The target is a bacterial response regulator transcription factor, or possibly one domain of it. Its binding site spans a helix, neighboring strands and several loops, and offers both nonpolar and charged side chains.

Target sequence: MSEKKKILIIDDDKDYGEALRIVLESNGFAVDHVLNVDDGRKNVEQNRPDLIILDVMMDKHTDGFDFCYDLKHDEKCHKIPILMVTAVTEKTGFKFSPETDGEYLQADDYVAKPIPVAELLSRVNKLIA

The starting design is a three-helix minibinder of 70 residues: NKSREEILREIREMLREFVEHMGKKRPDDMEELQKQMLGYMVLIFGEEYRKDIRRILREVLEEFGWKPVN

Modelled complex:
């Protein structure tokens, strides 16, 4: 029997992070949810997730960027895929789509909140496979 | 409903936070860092602000005494 893949959610929105956890656990993943990057760093060290879902905009604006920077420059952890989750601006029809030179993003994929369940699972399965 | 001017001010304020914070880490590769900040800010504010973000980031880097790359 294979072990469940592990997902770490780093999002200071307690209710939204728990909603994501419920969906992902219902789909066969082992999920931890932490509210800040310091606890995220501890979780990575102790449990080494197979995927990190990271909120782009936490209370301290630099935290998500700093976390990704440190993770991707860590010899042991730089291969852990990161799915960034961002708030959609209130502009109708807007899509997040960095250009090619934006491919220096520290994340492996990104998705806008609120995430449809099918889209969440599709992106998670692609990254974690 | 935020005006364009308000959004550009928010971009500048946030980029100052990023540059100040990351400058304290004394990064080895400024070109990489500049590109990473641009991409991250585009994720926050959207592709339509990419040119504004690039311009403002250059200005902020210069304010902190760093030489921006193209």
């Amino acid at each position: 029997m294979s072990e469940k893949k592990k997902i770490l959610i780093i999002d200071d929105d307690k209710d939204y992070g728990e909603a994501l956890r419920i969906v992902l656990e219902s789909n066969g993943f082992a999920v931890d949810h932490v509210l800040n990057v310091d606890d995220g760093r501890k979780n990575v060290e102790q449990n080494r997730p197979d995927l990190i879902i990271l909120d782009v905009m936490m209370d301290k604006h630099t935290d998500g960027f700093d976390f990704c920077y440190d993770l991707k420059h860590d010899e042991k952890c730089h291969k852990i895929p990161i799915l960034m989750v961002t708030a959609v601006t209130e502009k109708t029809g807007f899509k997040f789509s960095p250009e090619t030179d934006g491919e220096y993003l520290q994340a492996d994929d990104y998705v806008a909140k609120p995430i449809p369940v099918a889209e969440l699972l599709s992106r998670v399965n692609k990254l974690i496979a | 409903n935020k005006s364009r001017e308000e959004i550009l001010r928010e971009i500048r304020e946030m980029l100052r936070e990023f540059v100040e914070h990351m400058g304290k880490k004394r990064p080895d590769d400024m070109e990489e860092l500049q590109k990473q900040m641009l991409g991250y800010m585009v994720l926050i504010f959207g592709e339509e602000y990419r040119k504004d973000i690039r311009r403002i980031l250059r200005e902020v880097l210069e304010e902190f005494g760093w030489k921006p790359v193209n």

Binder helix 1 lies along target His61, Thr62, Phe65 and Asp66, helix 2 runs from target Tyr69 toward Val56 and Tyr110, and helix 3 reaches target Asp101. All structures and binding outcomes here are computed, not measured. Substitutions are always in the binder, and each variant is built on and compared with the best design so far, called the working design.

What happens with F18T/L33V/I44V/R54N? Binder Phe18 rests against target His61, Thr62 and Phe65, binder Leu33 against target Phe65 and Tyr69, and binder Ile44 against target Val56 and Met57. Binder Arg54 grazes target Asp101.

Prediction: The variant is a much poorer predicted binder, with no reliable placement on the target. Shrinking three nonpolar side chains at once probably removes too much buried surface.

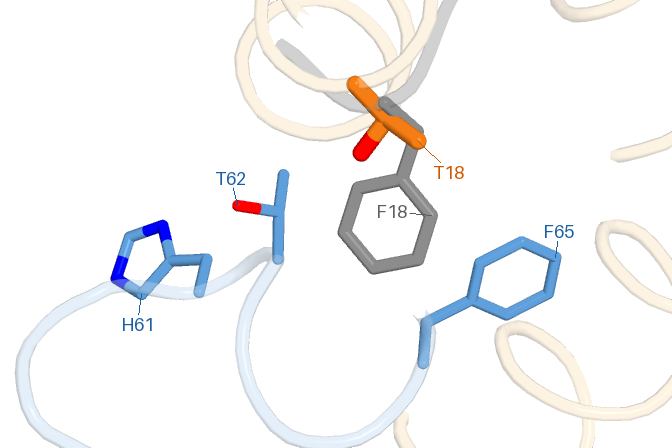
F18T laid onto the earlier pose near target His61, Thr62 and Phe65, with the old side chain gray, the new one orange and target residues blue. Here and below, any dashes link polar atoms that lie close in one sampled model; the discussion ignores those that don't recur across predictions.

How does M22F/M37I fare? Both binder methionines touch target Phe65, and the one at position 22 also reaches target Tyr69.

Prediction: Predicted affinity is about the same, so the starting design stays. The binder shifts, setting its Phe22 against target Thr62, Phe65 and Asp66 while its Ile37 keeps target Phe65. Binder Arg26 gains salt bridges to target Asp66 and Asp70. This patch seems to accommodate different nonpolar shapes.

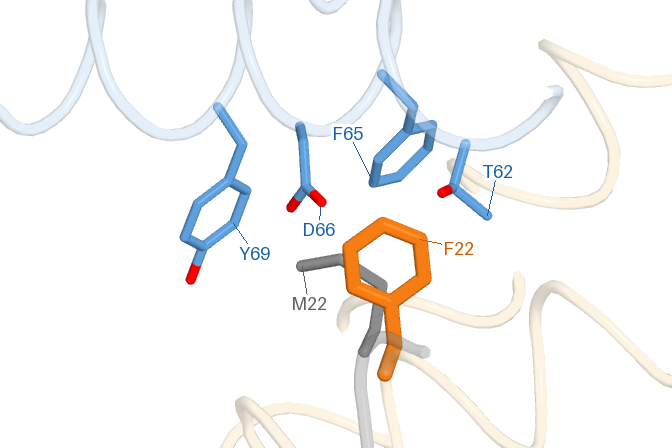
M22F with target Thr62, Phe65, Asp66 and Tyr69.

What follows from E17L/P27D/E47M/R50M? Binder Glu17 hydrogen-bonds to target His61, and binder Arg50 forms a salt bridge with target Asp101. Binder Pro27 and Glu47 brush target Tyr69 and Phe94, respectively.

Prediction: These substitutions are predicted to destabilize the complex severely, and no clear binding mode emerges. Nonpolar side chains cannot replace the polar links from helices 1 and 3, which may explain the loss.

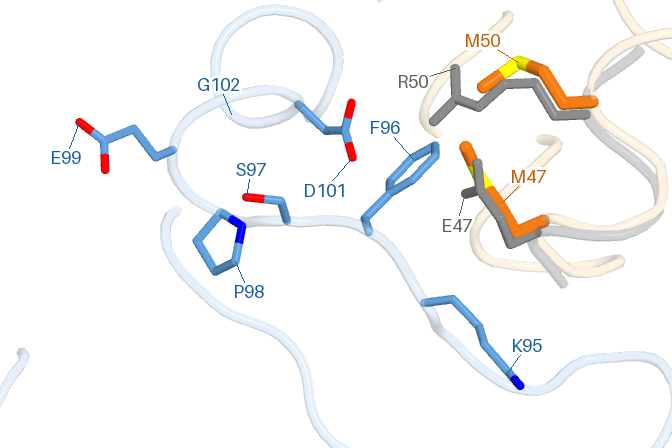
E47M and R50M beside the target loop from Lys95 to Gly102.

What about M37V/Y40F/G46L/E48R? In helix 2, binder Met37 touches target Phe65. Binder Tyr40 sits among target Val56, Gly64, Phe65 and Met84, hydrogen-bonding to the backbone of Val56 and Phe65. Binder Gly46 and Glu48 make no lasting contact.

Prediction: The change is computed to be highly unfavorable, leaving the binder's position uncertain. Phenylalanine keeps the ring but lacks the hydroxyl that can satisfy buried backbone groups. That is a plausible cause, though the other substitutions may contribute.

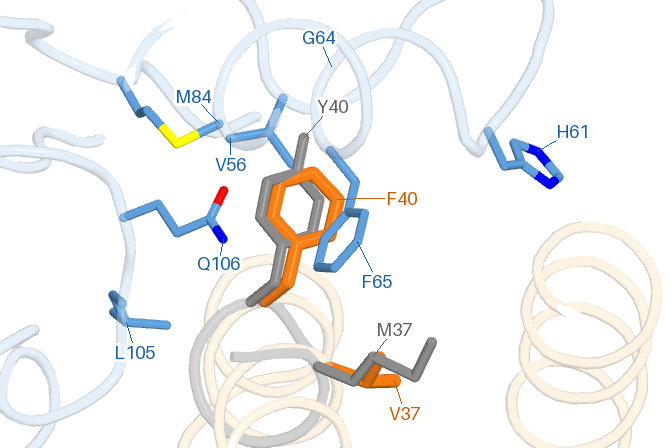
Y40F and M37V with target Val56, Gly64, Phe65 and Met84.

What does H21S/E47L do? Binder His21, in helix 1, lies against target Thr62 and hydrogen-bonds to target Asp66, while binder Glu47 just reaches target Phe94.

Prediction: Predicted affinity is far lower, and the complex has no dependable geometry. Serine may be too short to span the gap that histidine bridges, but its effect cannot be separated from that of E47L.

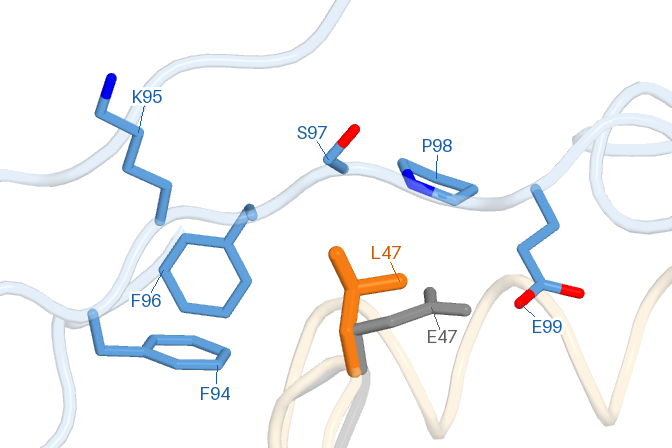
E47L laid onto the earlier pose, beside target Phe94 through Glu99.

How does the complex respond to K35R/V42A/F45R/E48D? Binder Lys35 leans on target Tyr104, whereas binder Val42, Phe45 and Glu48 have no steady partner on the target.

Prediction: This set is expected to reduce affinity sharply, with no trustworthy bound arrangement. The direct contacts explain little. Trimming one nonpolar residue and charging another might disturb how helix 2 sits within the binder.

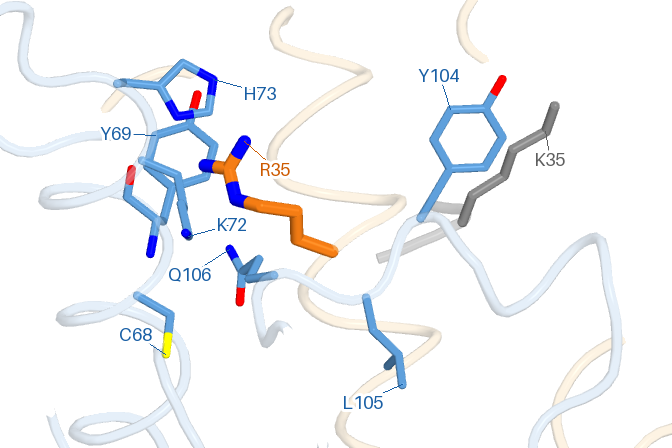
K35R laid onto the earlier pose, near target Tyr69, Tyr104 and Gln106.

Where does Q36I/Y40L/L43M/E47H lead? Binder Gln36 touches target Phe65 and hydrogen-bonds to target Gln106, and binder Tyr40 bonds to the target backbone. Binder Leu43 meets target Leu105 and Tyr110, with a backbone hydrogen bond to target Thr86. Binder Glu47 skims target Phe94.

Prediction: The result is a poorer predicted binder. Its Met43 spreads across target Val56, Thr86, Phe94, Phe96 and Tyr110, and its His47 bonds to target Asp101. However, its Leu40 retains only target Phe65, and the hydrogen bonds from positions 36, 40 and 43 disappear. The new contacts apparently fail to make up for these losses.

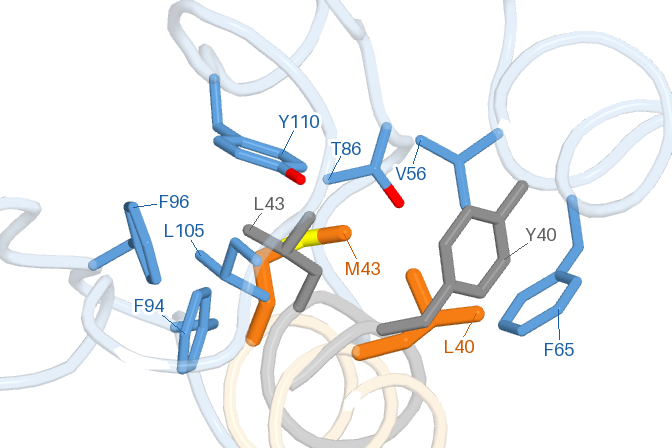
L43M and Y40L with target Val56, Phe65, Thr86, Phe94 and Tyr110.

What would you expect of K35H/L43Y/E47D/R54K? Binder Lys35 contacts target Tyr104, and binder Leu43 lies by target Thr86, Leu105 and Tyr110. Binder Glu47 and Arg54 lightly touch target Phe94 and Asp101, respectively.

Prediction: Predicted affinity is lower. Binder His35 keeps target Tyr104, while positions 47 and 54 lose touch. Binder Tyr43 bonds to the backbone of target Met84, but binder Tyr40 loses its bond to target Val56, suggesting that the added ring disturbs its neighbor's fit.

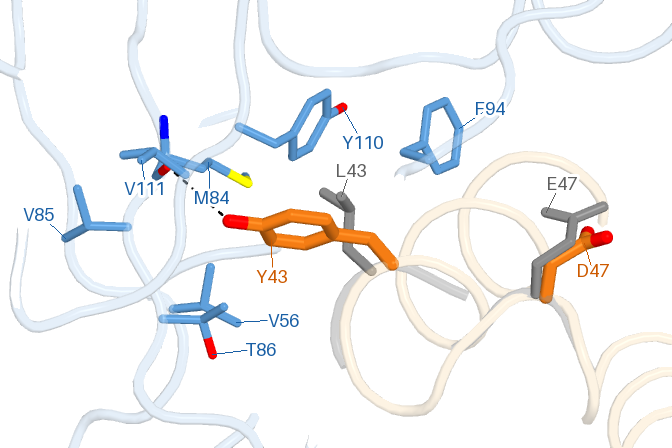
L43Y and E47D with target Val56, Met84, Thr86, Phe94 and Tyr110.

What is the effect of P27D/L33A/Y40F/F45M? Binder Pro27 grazes target Tyr69, binder Leu33 covers target Phe65 and Tyr69, and binder Tyr40 bonds to the backbone of target Val56 and Phe65. Binder Phe45 has no persistent contact.

Prediction: The combination is computed to be strongly unfavorable and yields no convincing complex. The hydroxyl at position 40 is again missing, now along with most of the side chain at 33, and either loss could matter.

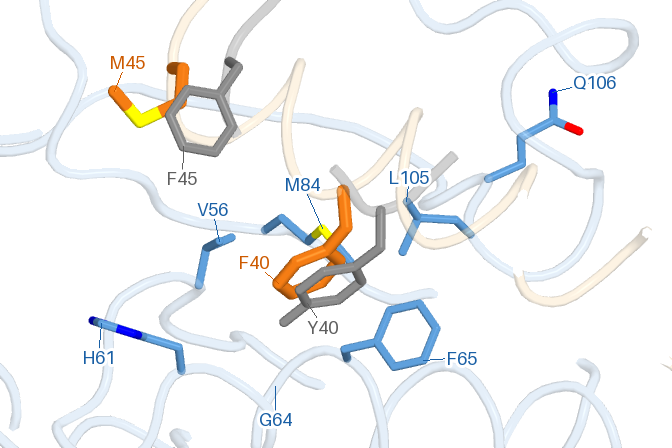
Y40F and F45M with target Val56, Gly64, Phe65 and Met84.

How about M14L/F18H/Q36S/R50H? Binder Met14 touches target Met57 and His61, and binder Phe18 touches target His61, Thr62 and Phe65. Binder Gln36 bonds to target Gln106, and binder Arg50 pairs with target Asp101.

Prediction: This is a far poorer predicted binder, whose orientation remains unresolved. Histidine is probably too polar a replacement beside target Phe65, and the shorter residues at 36 and 50 may miss their partners. The starting design is still the working design.

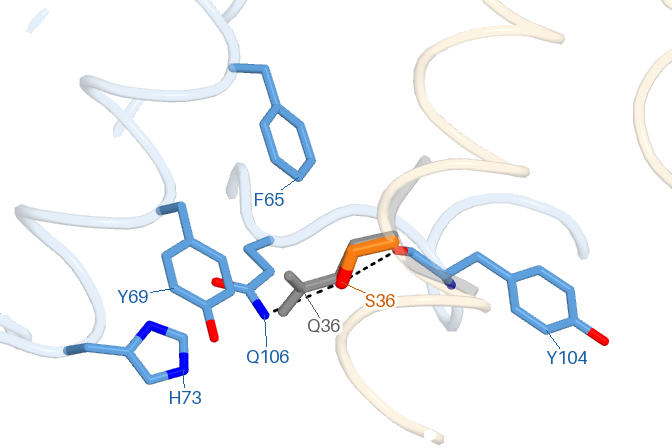
Q36S with target Phe65, Tyr69, Tyr104 and Gln106.

What happens with H21E/R26Y? Binder His21 contacts target Thr62 and Asp66, while binder Arg26, in the loop after helix 1, has no regular partner.

Prediction: The pair is predicted to stabilize the complex, and both substitutions enter the working design. Binder Glu21 forms a salt bridge with target Lys60 and a hydrogen bond with target Thr62. Binder Tyr26 lies against target Tyr69 and bonds to target Asp70. Target Tyr69 also gains binder Asp29 while losing binder Met22 and Lys25. Charge pairing and aromatic contact could each contribute.

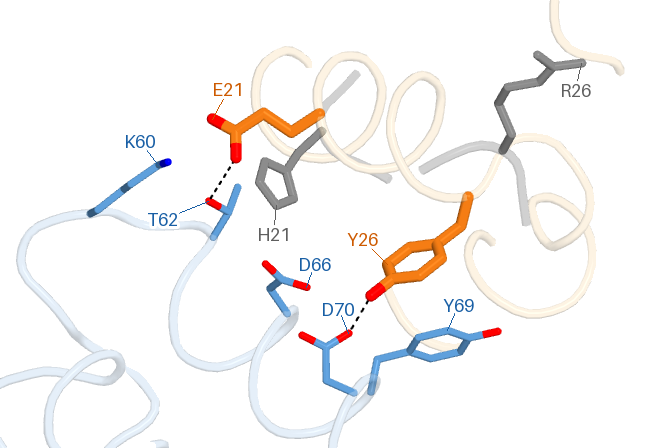
H21E and R26Y with target Lys60, Thr62, Asp66, Tyr69 and Asp70.

How does E21L/K35V/Q36A/L43I compare? In the working design, binder Glu21 and Lys35 form salt bridges with target Lys60 and Glu103, respectively. Binder Gln36 bonds to target Gln106, and binder Leu43 touches target Thr86, Phe94 and Tyr110.

Prediction: Predicted affinity is much lower. All four new side chains still reach the target, with binder Leu21 against target Thr62 and Asp66 and binder Ile43 against target Phe96, Leu105 and Tyr110. Those salt bridges and the hydrogen bonds from 21 and 36 are gone, however, and the remaining nonpolar contact seems insufficient compensation.

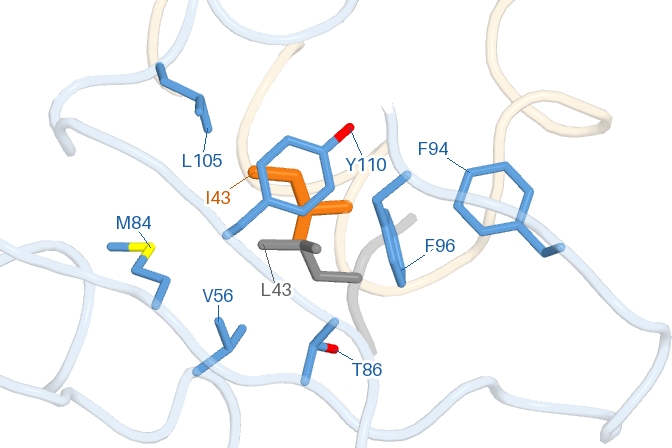
L43I with target Thr86, Phe94, Phe96, Leu105 and Tyr110.

What comes of M22L/E48R/L61V/E62R? Binder Met22 rests on target Phe65 and Asp66. In helix 3, binder Glu48 brushes target Thr92, while binder Leu61 and Glu62 make no sustained contact.

Prediction: These substitutions are expected to enhance affinity, and all are carried forward. Binder Leu22 keeps the same partners, binder Glu17 adds close contact with target His61, and binder Arg48 approaches the similarly charged target Lys91. These contacts do not readily explain the gain.

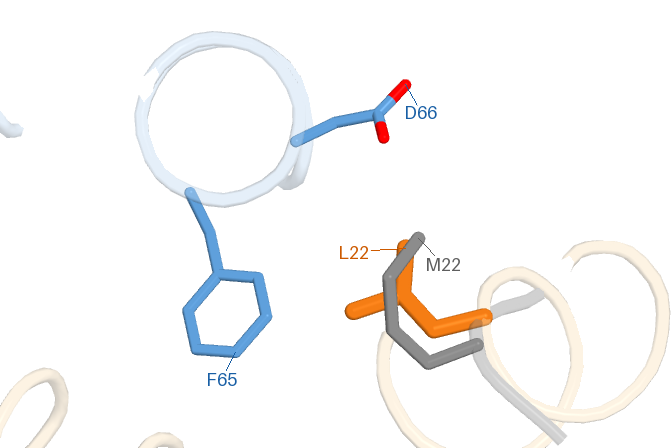
M22L with target Phe65 and Asp66.

What does E21N/E47N do? Binder Glu21 engages target Lys60 and Thr62, and binder Glu47 is in marginal contact with target Phe94.

Prediction: The pair is predicted to destabilize the complex greatly. Binder Asn21 scarcely reaches target Thr62, binder Asn47 has no stable partner, and binder Met14 loses target Met57. Being shorter and neutral, asparagine probably cannot hold helix 1 in place as glutamate does, though the change at 47 may also count.

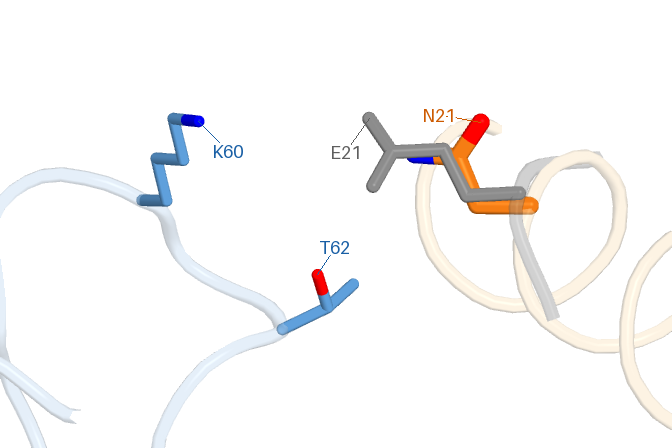
E21N with target Lys60 and Thr62.

And what of E17S/Y40W? Binder Glu17 touches and hydrogen-bonds to target His61, while binder Tyr40 fills the pocket formed by target Val56, Gly64, Phe65 and Met84.

Prediction: This variant is a much poorer predicted binder. Its Trp40 occupies the pocket and even reaches target Cys68, but makes neither backbone hydrogen bond. Its Ser17 gives up target His61 and only grazes target Thr62. Extra bulk appears a poor trade for well-placed polar groups.

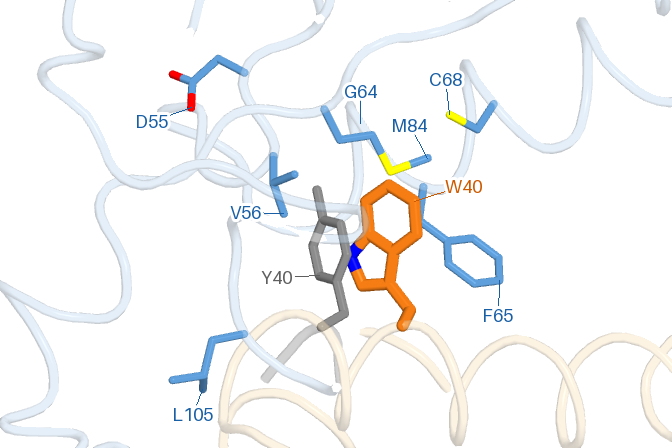
Y40W with target Val56, Gly64, Phe65, Cys68 and Met84.

How does E17M/L33P/Y40H/F45A turn out? Binder Glu17 bonds to target His61, binder Leu33 covers target Phe65 and Tyr69, and binder Tyr40 bonds to the target backbone. Binder Phe45 now skims target Val88.

Prediction: The set is expected to reduce affinity drastically, and the binder cannot be placed with confidence. Proline may distort helix 2, and histidine at 40 likely falls short of the backbone groups that tyrosine reaches.

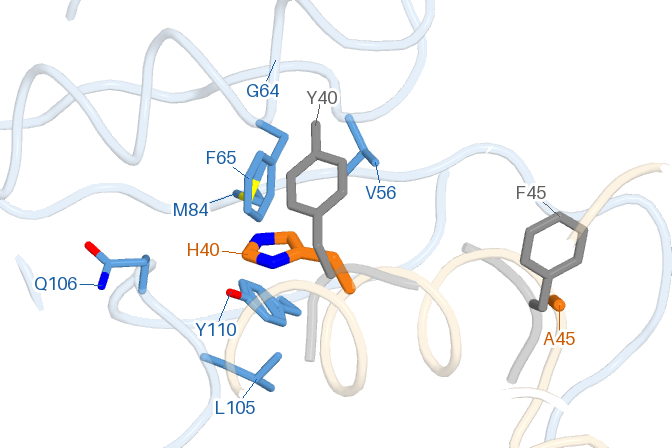
Y40H and F45A with target Val56, Phe65, Met84 and Tyr110.

What follows from D28N/Q36L/M37F/L38V? Binder Gln36 now touches target Phe65, Tyr69 and Gln106 without a hydrogen bond, and binder Met37 touches target Phe65. Binder Asp28 and Leu38 lack steady contacts.

Prediction: The change is computed to be favorable, and this variant becomes the working design. Binder Leu36 keeps those partners and adds target Tyr104, binder Phe37 meets target Phe65, and binder Val38 reaches target Glu103, while binder Asn28 stays free. Elsewhere, binder Leu43 gains target Val56 and binder Arg48 pairs with target Glu90. Leucine and phenylalanine plausibly suit this aromatic patch, although no single substitution can take the credit.

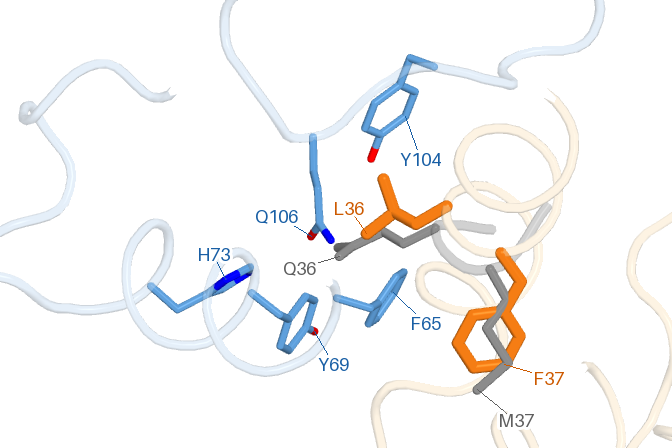
Q36L and M37F with target Phe65, Tyr69, Tyr104 and Gln106.

What happens when L22M/Y26R restores two starting residues? Binder Leu22 touches target Phe65 and Asp66. Binder Tyr26 lies on target Tyr69 and hydrogen-bonds to target Asp66 and Asp70.

Prediction: Predicted affinity is essentially unchanged, and the working design stands. Binder Met22 keeps the same neighbors, while binder Arg26 touches target Tyr69 and forms salt bridges with both aspartates. Either residue seems to serve at 26, hinting that the earlier gain from H21E/R26Y owes more to the glutamate.

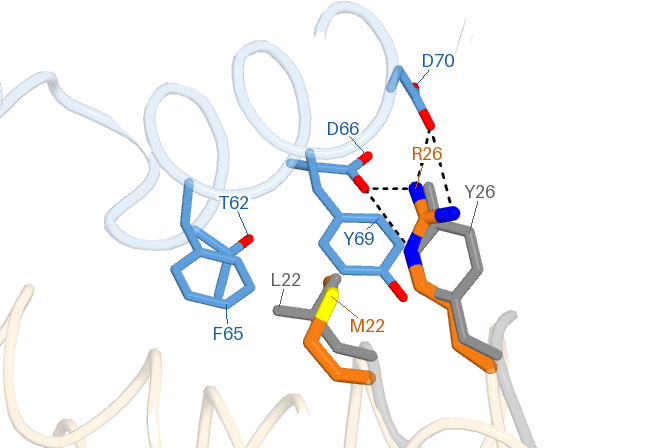
Y26R and L22M with target Phe65, Asp66, Tyr69 and Asp70.

The best design overall carries H21E/M22L/R26Y/D28N/Q36L/M37F/L38V/E48R/L61V/E62R. It is a far better predicted binder than the starting design, and its interface is modelled with confidence.

Final sequence: NKSREEILREIREMLREFVEELGKKYPNDMEELQKLFVGYMVLIFGERYRKDIRRILREVVREFGWKPVN

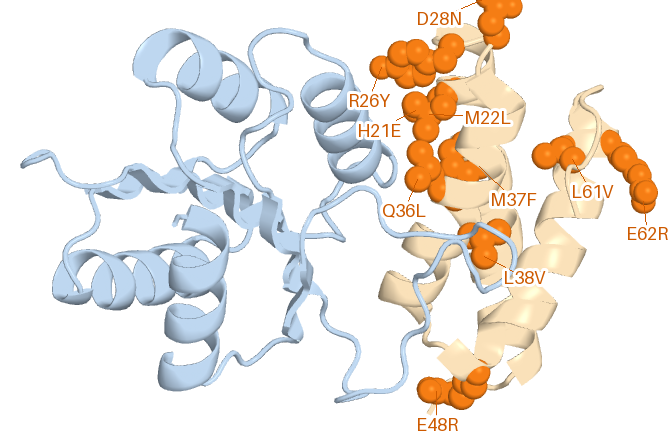
The whole final complex, with the target pale blue, the binder pale orange and side chains that differ from the start as orange spheres.

What, then, does this target want from a binder? The predictions favor substantial nonpolar side chains around target Phe65, supplied by binder Phe18, Leu22, Leu33, Leu36 and Phe37, with some freedom of shape at 22 and 37. They favor tyrosine at 40, where it both fills a pocket and bonds to the target backbone, and leucine at 43, facing target Thr86 and Tyr110. Every variant replacing either has lower predicted affinity, though neither is changed alone.

Around this core, the predictions favor matched polar groups: binder Glu17 for target His61, binder Glu21 for target Lys60 and Thr62, binder Lys25 and tyrosine or arginine at 26 for target Asp66 and Asp70, and helix 3 arginines for target Glu90 and Glu103. They argue against shrinking the nonpolar core, putting proline in helix 2, or exchanging the polar contacts at 17, 21 and 40 for side chains that merely touch the target.